This site posed a mixed chemical problem: positive charges from arginine and lysine lay alongside greasy side chains and polar asparagines, spread over strands, loops and helices. A binder had to cover the nonpolar surface while finding partners for the polar groups it buried. The target was a pyridoxamine 5'-phosphate oxidase N-terminal domain-containing protein, possibly just one domain of it, and the binder a helical minibinder of 67 residues.

Target: MKQLVLTILALASITISANAQTNNNMQEVHDFLKKCGTYFIATVEGDQPRVRPFGTVNIFDGKLYIQTGKKKDVAKQIAQNPKIEICAFDGAGQWIRIQAVAVEDVHREAKQSMLDAYPNLQNMYSADDDNTLTLYITEVTATIASFSGEPKVIKF

Starting design: DEEPSDEEKQALIRLLVRLVDELGFNGDDDEYQVQLFMDRFGDAKTRDELRQVARDALAWIRRKLGQ

A model of the two together, with the target as the first chain:
């Protein structure tokens, strides 16, 4: 009885520590993208790479979200191939490259969290419309690099 | 020159969004440009700055219509 309780508490502590590291890793990538302001997202249309600027990033419910509209070419491209790469320059000698898989989240709460983080988007989008598209990224490998140091690799 | 009110800024933002939508400017680059203009409207500290953002947005629209 007492040994089982201690084992459960130990396992819970390990799970809590792993979640904290994942949250710290995700927060670091979020904060870098936020600092850059603009990031560029690459998608694939058949065998053709496509790239365009994005400006939204938010953490909600333990996931890192980006936002667009279902009418956009980028949305159609992600629906056909969810593998993306993100690149951004911080304007101070560092850049980030992120390989990821983008996953649509249709929940109203995810959409509303992005609109709360970027209130001006509510002029174009609503959590209740049929166009707002929020995607979280997973299988993330992010590399923060500069010309003067070893790159930092972040995964989550 | 006093800082424009939030209502003045939002009115200009809504006008831009409506015009872009009515003109069918729905490409990936169009959205990013509109988001940048929305930020510039929100960040304006004087009415002169606000007017300059409006002029830039109209110039962008005119360039797109000439394409």
């Amino acid at each position: 009885m007492k040994q089982l309780v201690l084992t459960i508490l130990a396992l819970a502590s390990i799970t809590i520590s792993a979640n904290a590291q994942t949250n710290n890793n995700m927060q670091e990538v979020h904060d870098f993208l936020k600092k850059c302001g603009t990031y560029f997202i690459a998608t694939v249309e058949g065998d053709q790479p496509r790239v365009r600027p994005f400006g939204t990033v938010n953490i909600f419910d333990g996931k890192l979200y980006i936002q667009t509209g279902k009418k956009k070419d980028v949305a159609k491209q992600i629906a056909q191939n969810p593998k993306i790469e993100i690149c951004a320059f911080d304007g101070a000698g560092q850049w980030i490259r992120i390989q990821a898989v983008a996953v649509e989240d249709v929940h109203r709460e995810a959409k509303q969290s992005m609109l709360d983080a970027y209130p001006n988007l509510q002029n174009m989008y609503s959590a209740d419309d049929d166009n707002t598209l929020t995607l979280y990224i997973t299988e993330v490998t992010a590399t923060i690099a500069s010309f003067s140091g070893e790159p930092k690799v972040i995964k989550f | 020159d006093e800082e424009p009110s939030d209502e003045e800024k939002q009115a200009l933002i809504r006008l831009l969004v409506r015009l872009v939508d009515e003109l069918g400017f729905n490409g990936d680059d169009d959205e990013y440009q509109v988001q940048l203009f929305m930020d510039r409207f929100g960040d304006a500290k004087t009415r002169d700055e606000l007017r300059q953002v409006a002029r830039d947005a109209l110039a962008w629209i005119r360039r797109k219509l000439g394409q």

All structures and outcomes here were predicted rather than measured, and real binding may differ.

At the start, the binder's first helix met target N123 and M124, and a loop reached target K72. Its second helix ran from target R52 and V74, past F54, to N120. Each trial mutated the incumbent, the best design up to that point.

## Trial 1: positions 17, 26 and 28

Changing V to I at position 17, N to D at 26 and D to L at 28 made the design far less likely to bind, by the model. No reliable placement emerged. Binder D28, in the second helix, had formed a salt bridge with target R52 and hydrogen bonds to the backbone of D73 and V74. A leucine side chain can do neither, which made it a suspect, though the mutations were not separated.

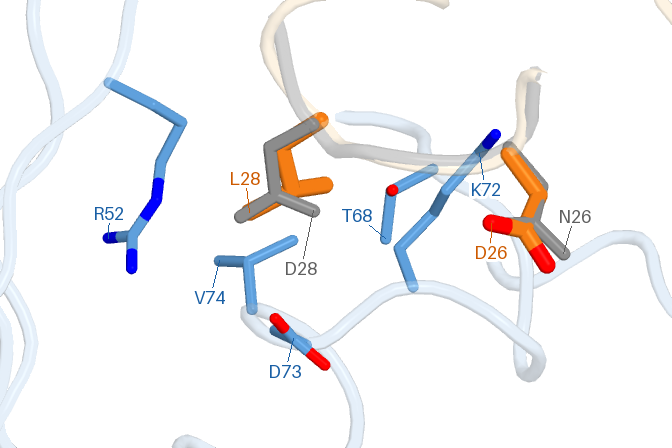
D to L at 28 and N to D at 26, overlaid on the earlier pose near target R52, K72 and V74, with old side chains gray, new ones orange and target residues blue. Only one of the repeated predictions is pictured each time, with dashes for its possible hydrogen bonds; some don't hold up in repeat predictions, and the text doesn't count them.

## Trial 2: positions 26 and 59

With N to D at position 26 and A to G at 59, the model rated binding more likely, and this became the incumbent. Binder loop residue 26 kept its backbone hydrogen bond to target K72, while 59, in the third helix, had no steady target contact in either form. A negative charge near the lysine may have helped, but the contacts did not explain the gain.

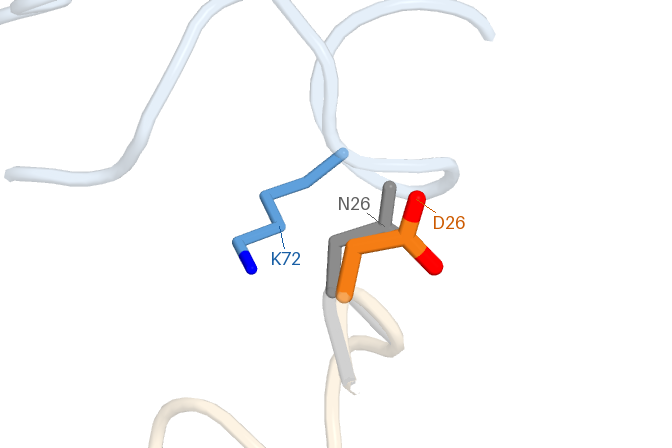
N to D at 26, beside target K72.

## Trial 3: positions 29, 31 and 32

The combination of D to E at position 29, E to K at 31 and Y to V at 32 was predicted to be far less likely to bind. The model could not settle on a complex. Binder D29 had only grazed the target, but E31 had paired with target K72 and hydrogen-bonded to Y125, while Y32 had covered T38, P53 and F54. Lysine probably set like charges together, and valine offered little of the ring's surface.

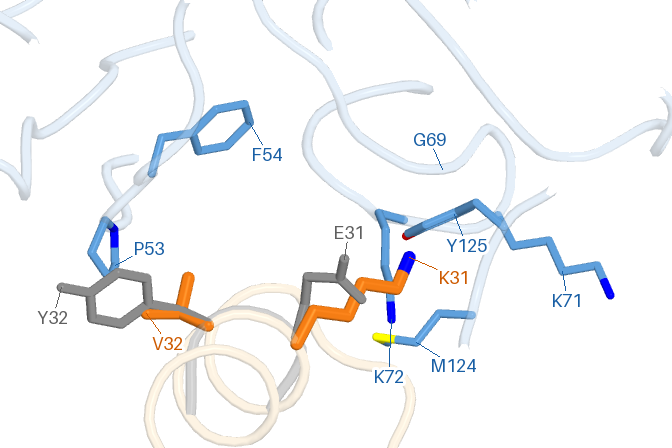
Y to V at 32 and E to K at 31, overlaid on the earlier pose near target P53, F54, K72 and Y125.

## Trial 4: positions 26, 32 and 34

Mutating D to E at position 26, Y to F at 32 and V to L at 34 left binding far less likely in the model. Binder residues 26 and 34 kept their contacts with target K72 and M124. F32, lacking a hydroxyl, lost the hydrogen bond to target T38 and also left F54, while binder D28 lost its hold on D73 and V74. The hydroxyl may have helped position the helix, though it was not tested alone.

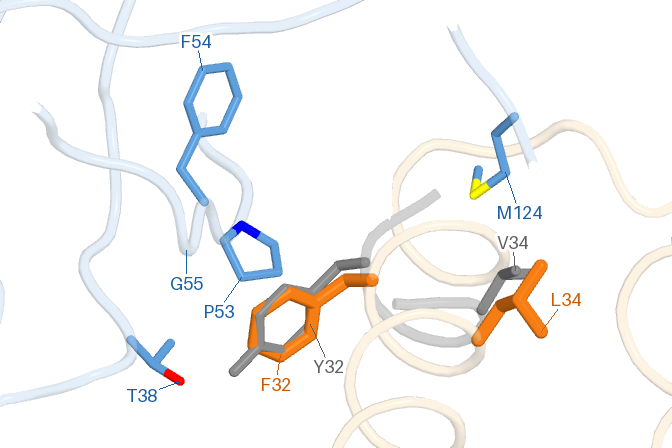
Y to F at 32 and V to L at 34, with target T38, P53, F54 and M124.

## Trial 5: position 42

A single mutation, G to S at position 42, made the design more likely to bind, by the model, and was carried forward. Glycine had made no steady contact from the second helix. Serine hydrogen-bonded to target N120, and binder M38 gained a backbone hydrogen bond to the same residue. A small hydroxyl apparently suited this exposed amide, and replacing glycine may also have steadied the helix.

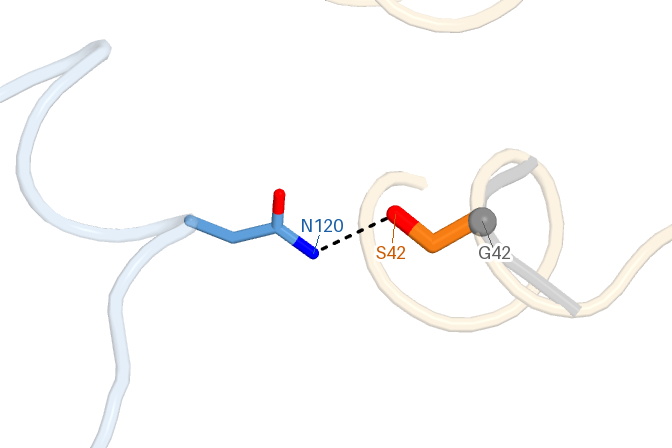
G to S at 42, beside target N120.

## Trial 6: positions 14, 17 and 28

After R to P at position 14, V to Y at 17 and D to Y at 28, predicted binding was far less likely. No dependable pose was found. Proline could have disrupted the binder's first helix, tyrosine at 17 could have crowded target N123 and M124, and tyrosine at 28 removed the charge facing R52.

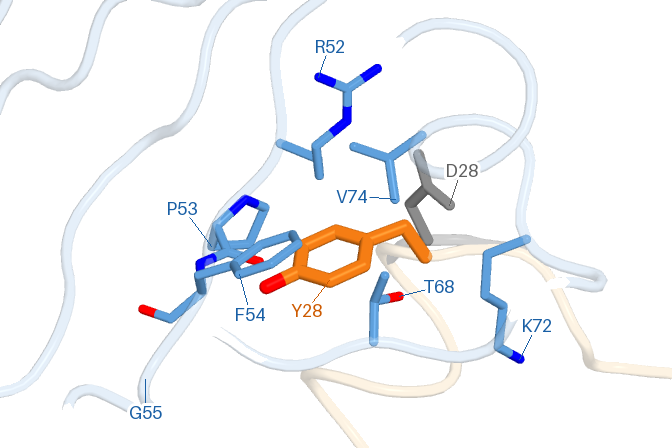
D to Y at 28, overlaid on the earlier pose near target R52, F54, K72 and V74.

## Trial 7: positions 19 and 42

Pairing L to A at position 19 with S to G at 42 gave a design the model judged far less likely to bind. The hydrogen bonds from binder S42 and M38 to target N120 disappeared, reversing the gain of trial 5. Position 19 had no steady target contact, but shrinking it may have loosened the binder's own packing.

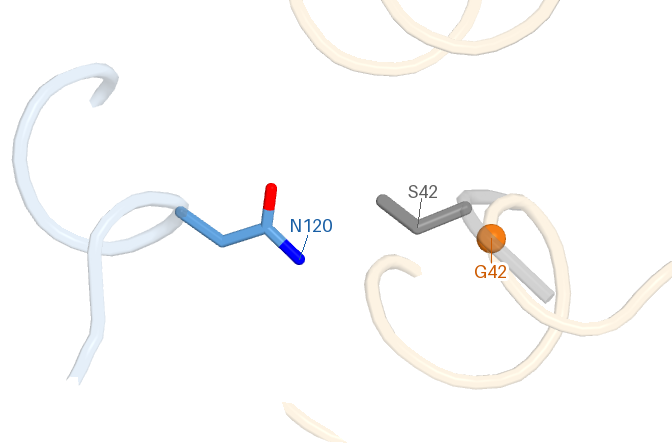
S to G at 42, beside target N120.

## Trial 8: positions 14, 32 and 35

With R to Y at position 14, Y to Q at 32 and Q to F at 35, binding became far less likely, by the model. The binder's position was left uncertain. Its R14 had only brushed target N123, whereas Q35 had rested against L121 and Y32 against P53 and F54. Losing the ring at 32 or adding bulk at 35 could have spoiled the fit.

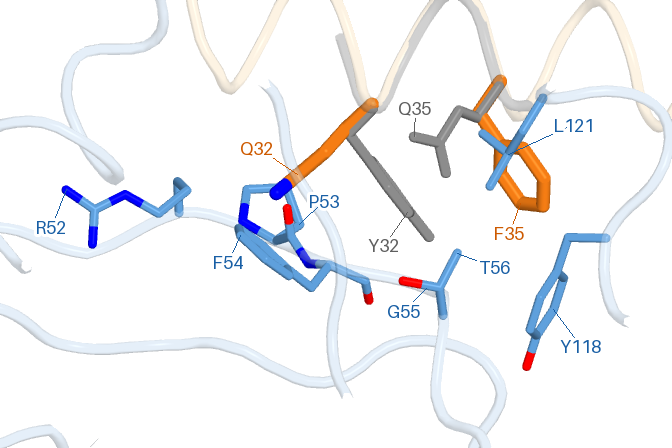
Y to Q at 32 and Q to F at 35, overlaid on the earlier pose near target P53, F54 and L121.

## Trial 9: positions 31 and 39

The model found binding far less likely with E to W at position 31 and D to S at 39. It produced no trustworthy complex. Binder E31 had engaged target K72 and Y125, and D39 had hydrogen-bonded to N120. Both acids were gone, and the bulky, neutral tryptophan could not replace a salt bridge.

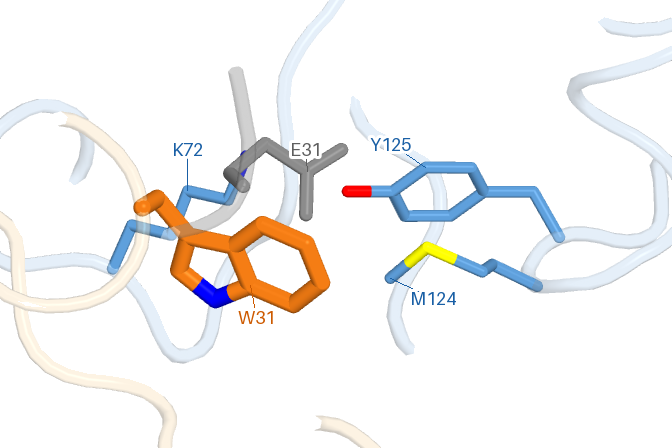
E to W at 31, with target K72, M124 and Y125.

## Trial 10: positions 38 and 48

Changing M to L at position 38 and D to S at 48 made predicted binding less likely. Binder L38 kept its contacts with target N120 but no longer touched M124, while position 48 stayed clear of the target. Branched leucine may have fitted this surface less well than flexible methionine.

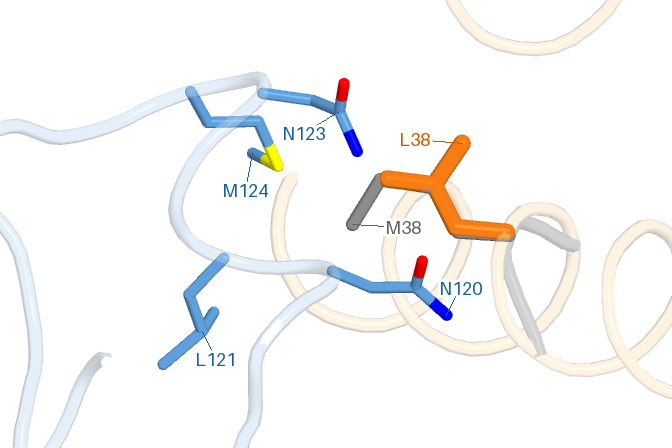
M to L at 38, with target N120, L121, N123 and M124.

## Trial 11: position 38

On its own, M to N at position 38 left the design far less likely to bind, by the model. No convincing placement remained. Binder M38 had lain across target N120 and M124, and a short polar amide presumably could not supply that nonpolar cover.

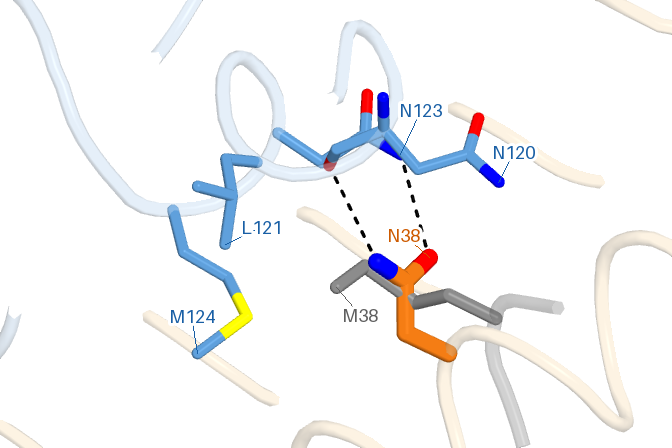
M to N at 38, with target N120, L121, N123 and M124.

## Trial 12: positions 21, 27 and 31

Together, D to N at position 21, G to S at 27 and E to D at 31 made binding more likely in the model, giving a new incumbent. Binder residue 21 had no steady target contact, and 27 still only skimmed target K72. The shorter D31 still touched K72 and hydrogen-bonded to Y125, but lost the salt bridge and the packing against Y125. These contacts did not explain the improvement, and no one mutation could be credited.

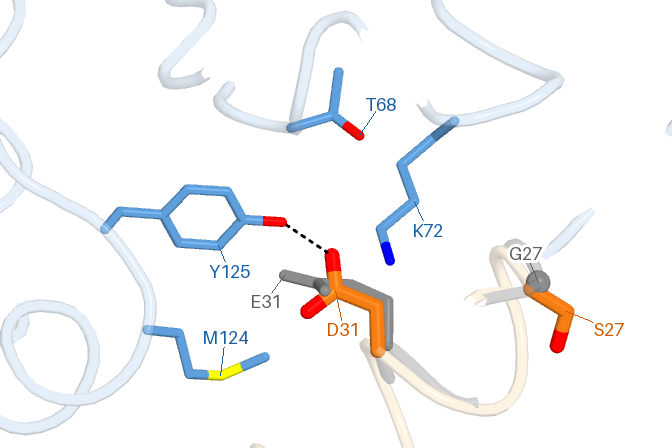
E to D at 31 and G to S at 27, with target K72, M124 and Y125.

## Trial 13: positions 27 and 28

S to D at position 27 with D to Y at 28 was far less likely to bind, by the model. Binder residue 27 remained peripheral. Y28 spread over target R52, P53, F54 and K72 and hydrogen-bonded to the P53 backbone, but gave up the R52 salt bridge and the V74 contacts. Binder V17 also left target N123 and M124. The ring's extra surface apparently did not make up for these losses.

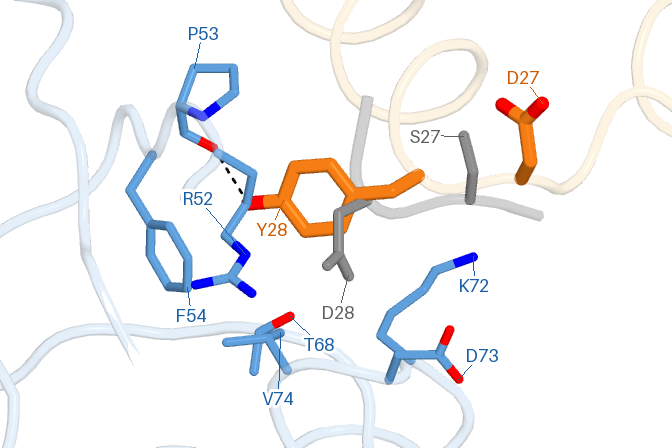
D to Y at 28 and S to D at 27, with target R52, P53, F54, K72 and V74.

## Trial 14: positions 31 and 38

Combining D to E at position 31 with M to L at 38 made the design far less likely to bind in the prediction. Yet binder E31 regained the salt bridge with target K72 and lay against M124 and Y125, while L38 lost only its M124 contact. A richer set of contacts at 31 did not ensure a better design.

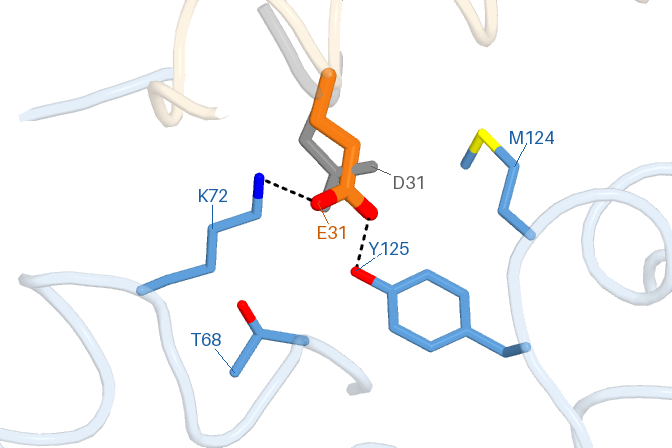
D to E at 31, with target K72, M124 and Y125.

## Trial 15: position 38

Tested alone, M to L at position 38 made binding less likely, by the model. This time leucine kept methionine's contacts with target N120 and M124, but binder V17 lost M124 as Q35 gained it. Leucine's shape may have shifted the neighboring side chains. The steeper fall in trial 14 suggested that glutamate at 31 had added a cost of its own.

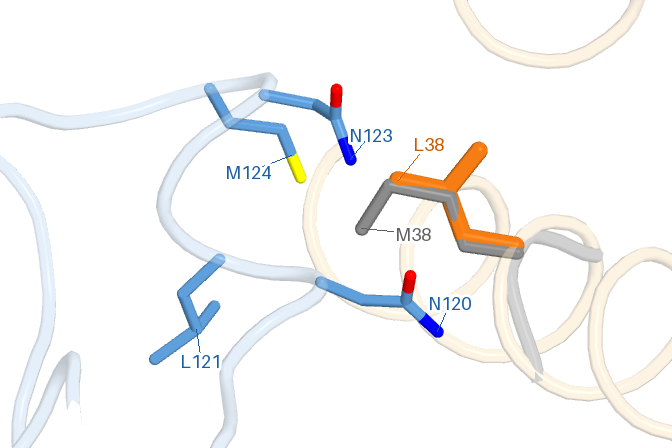
M to L at 38, with target N120, L121, N123 and M124.

## Trial 16: positions 23, 38 and 49

With L to N at position 23, M to L at 38 and E to Q at 49, the model rated binding less likely. Binder positions 23 and 49 made no steady target contact. L38 added a contact with target N123, but binder V17 lost both N123 and M124, again consistent with leucine unsettling this patch.

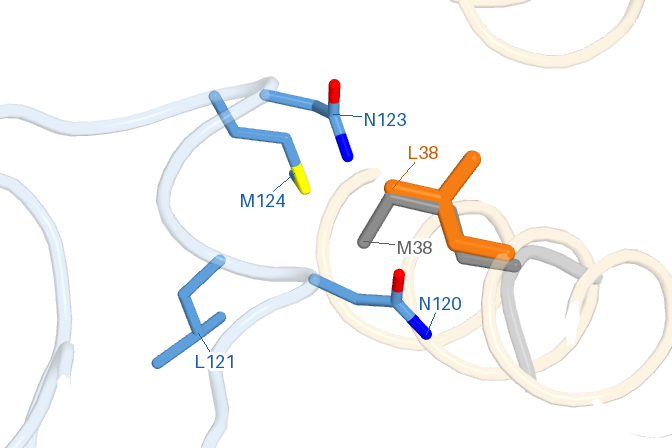
M to L at 38, with target N120, L121, N123 and M124.

## Trial 17: positions 13, 14 and 28

Mutating I to L at position 13, R to K at 14 and D to N at 28 made predicted binding far less likely. Binder L13 only grazed target N123, where isoleucine had nestled, and 14 stayed marginal. N28 lost the R52 salt bridge and traded the V74 backbone hydrogen bond for one to P53. Since asparagine is close to aspartate in size, the missing charge was a plausible cause, though not isolated.

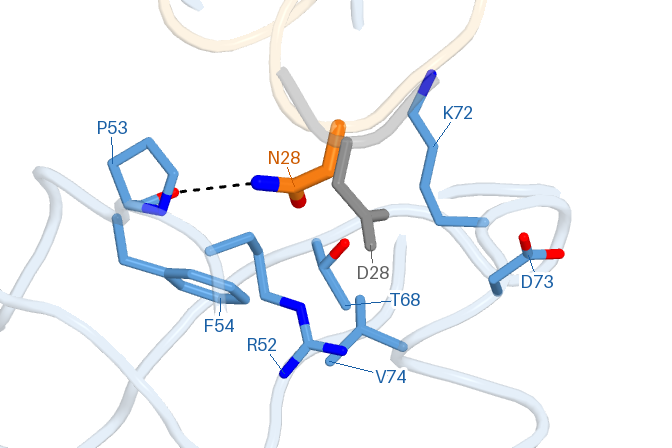
D to N at 28, with target R52, P53, D73 and V74.

## The final design

The design from trial 12 was the best overall, with a confidently predicted interface, and was far more likely to bind than the start, by the model. It carried D to N at 21, N to D at 26, G to S at 27, E to D at 31, G to S at 42 and A to G at 59.

Final design: DEEPSDEEKQALIRLLVRLVNELGFDSDDDDYQVQLFMDRFSDAKTRDELRQVARDALGWIRRKLGQ

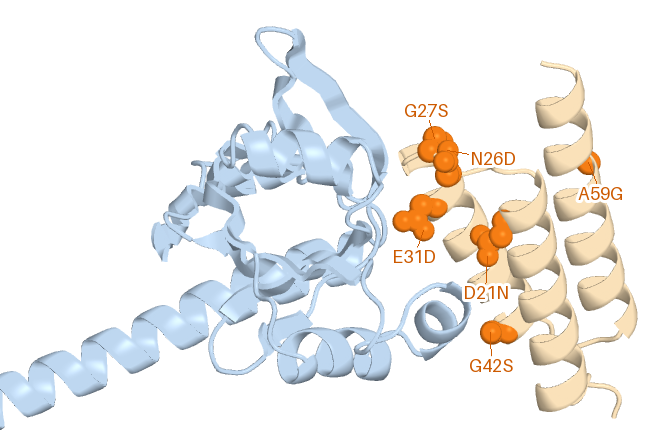
The final complex, with the target pale blue, the binder pale orange and the side chains that differ from the start as orange spheres.

The predictions favored an interface carried mainly by the binder's second helix. They favored aspartate at 28 against target R52 and the V74 backbone, a short acid at 31 beside K72 and Y125, and tyrosine at 32, with its ring on P53 and F54 and its hydroxyl on T38. The clearest evidence, from single mutations, supported methionine at 38 over target N120 and M124 and serine at 42 beside N120. Binder Q10, I13, V17, V34 and Q35 completed the contact around target L121, N123 and M124, while D26 met K72.

The model disfavored leucine and especially asparagine at 38. It also disfavored every design that lost the acid at 28 or 31, the tyrosine at 32 or the serine at 42, although those all carried other mutations too.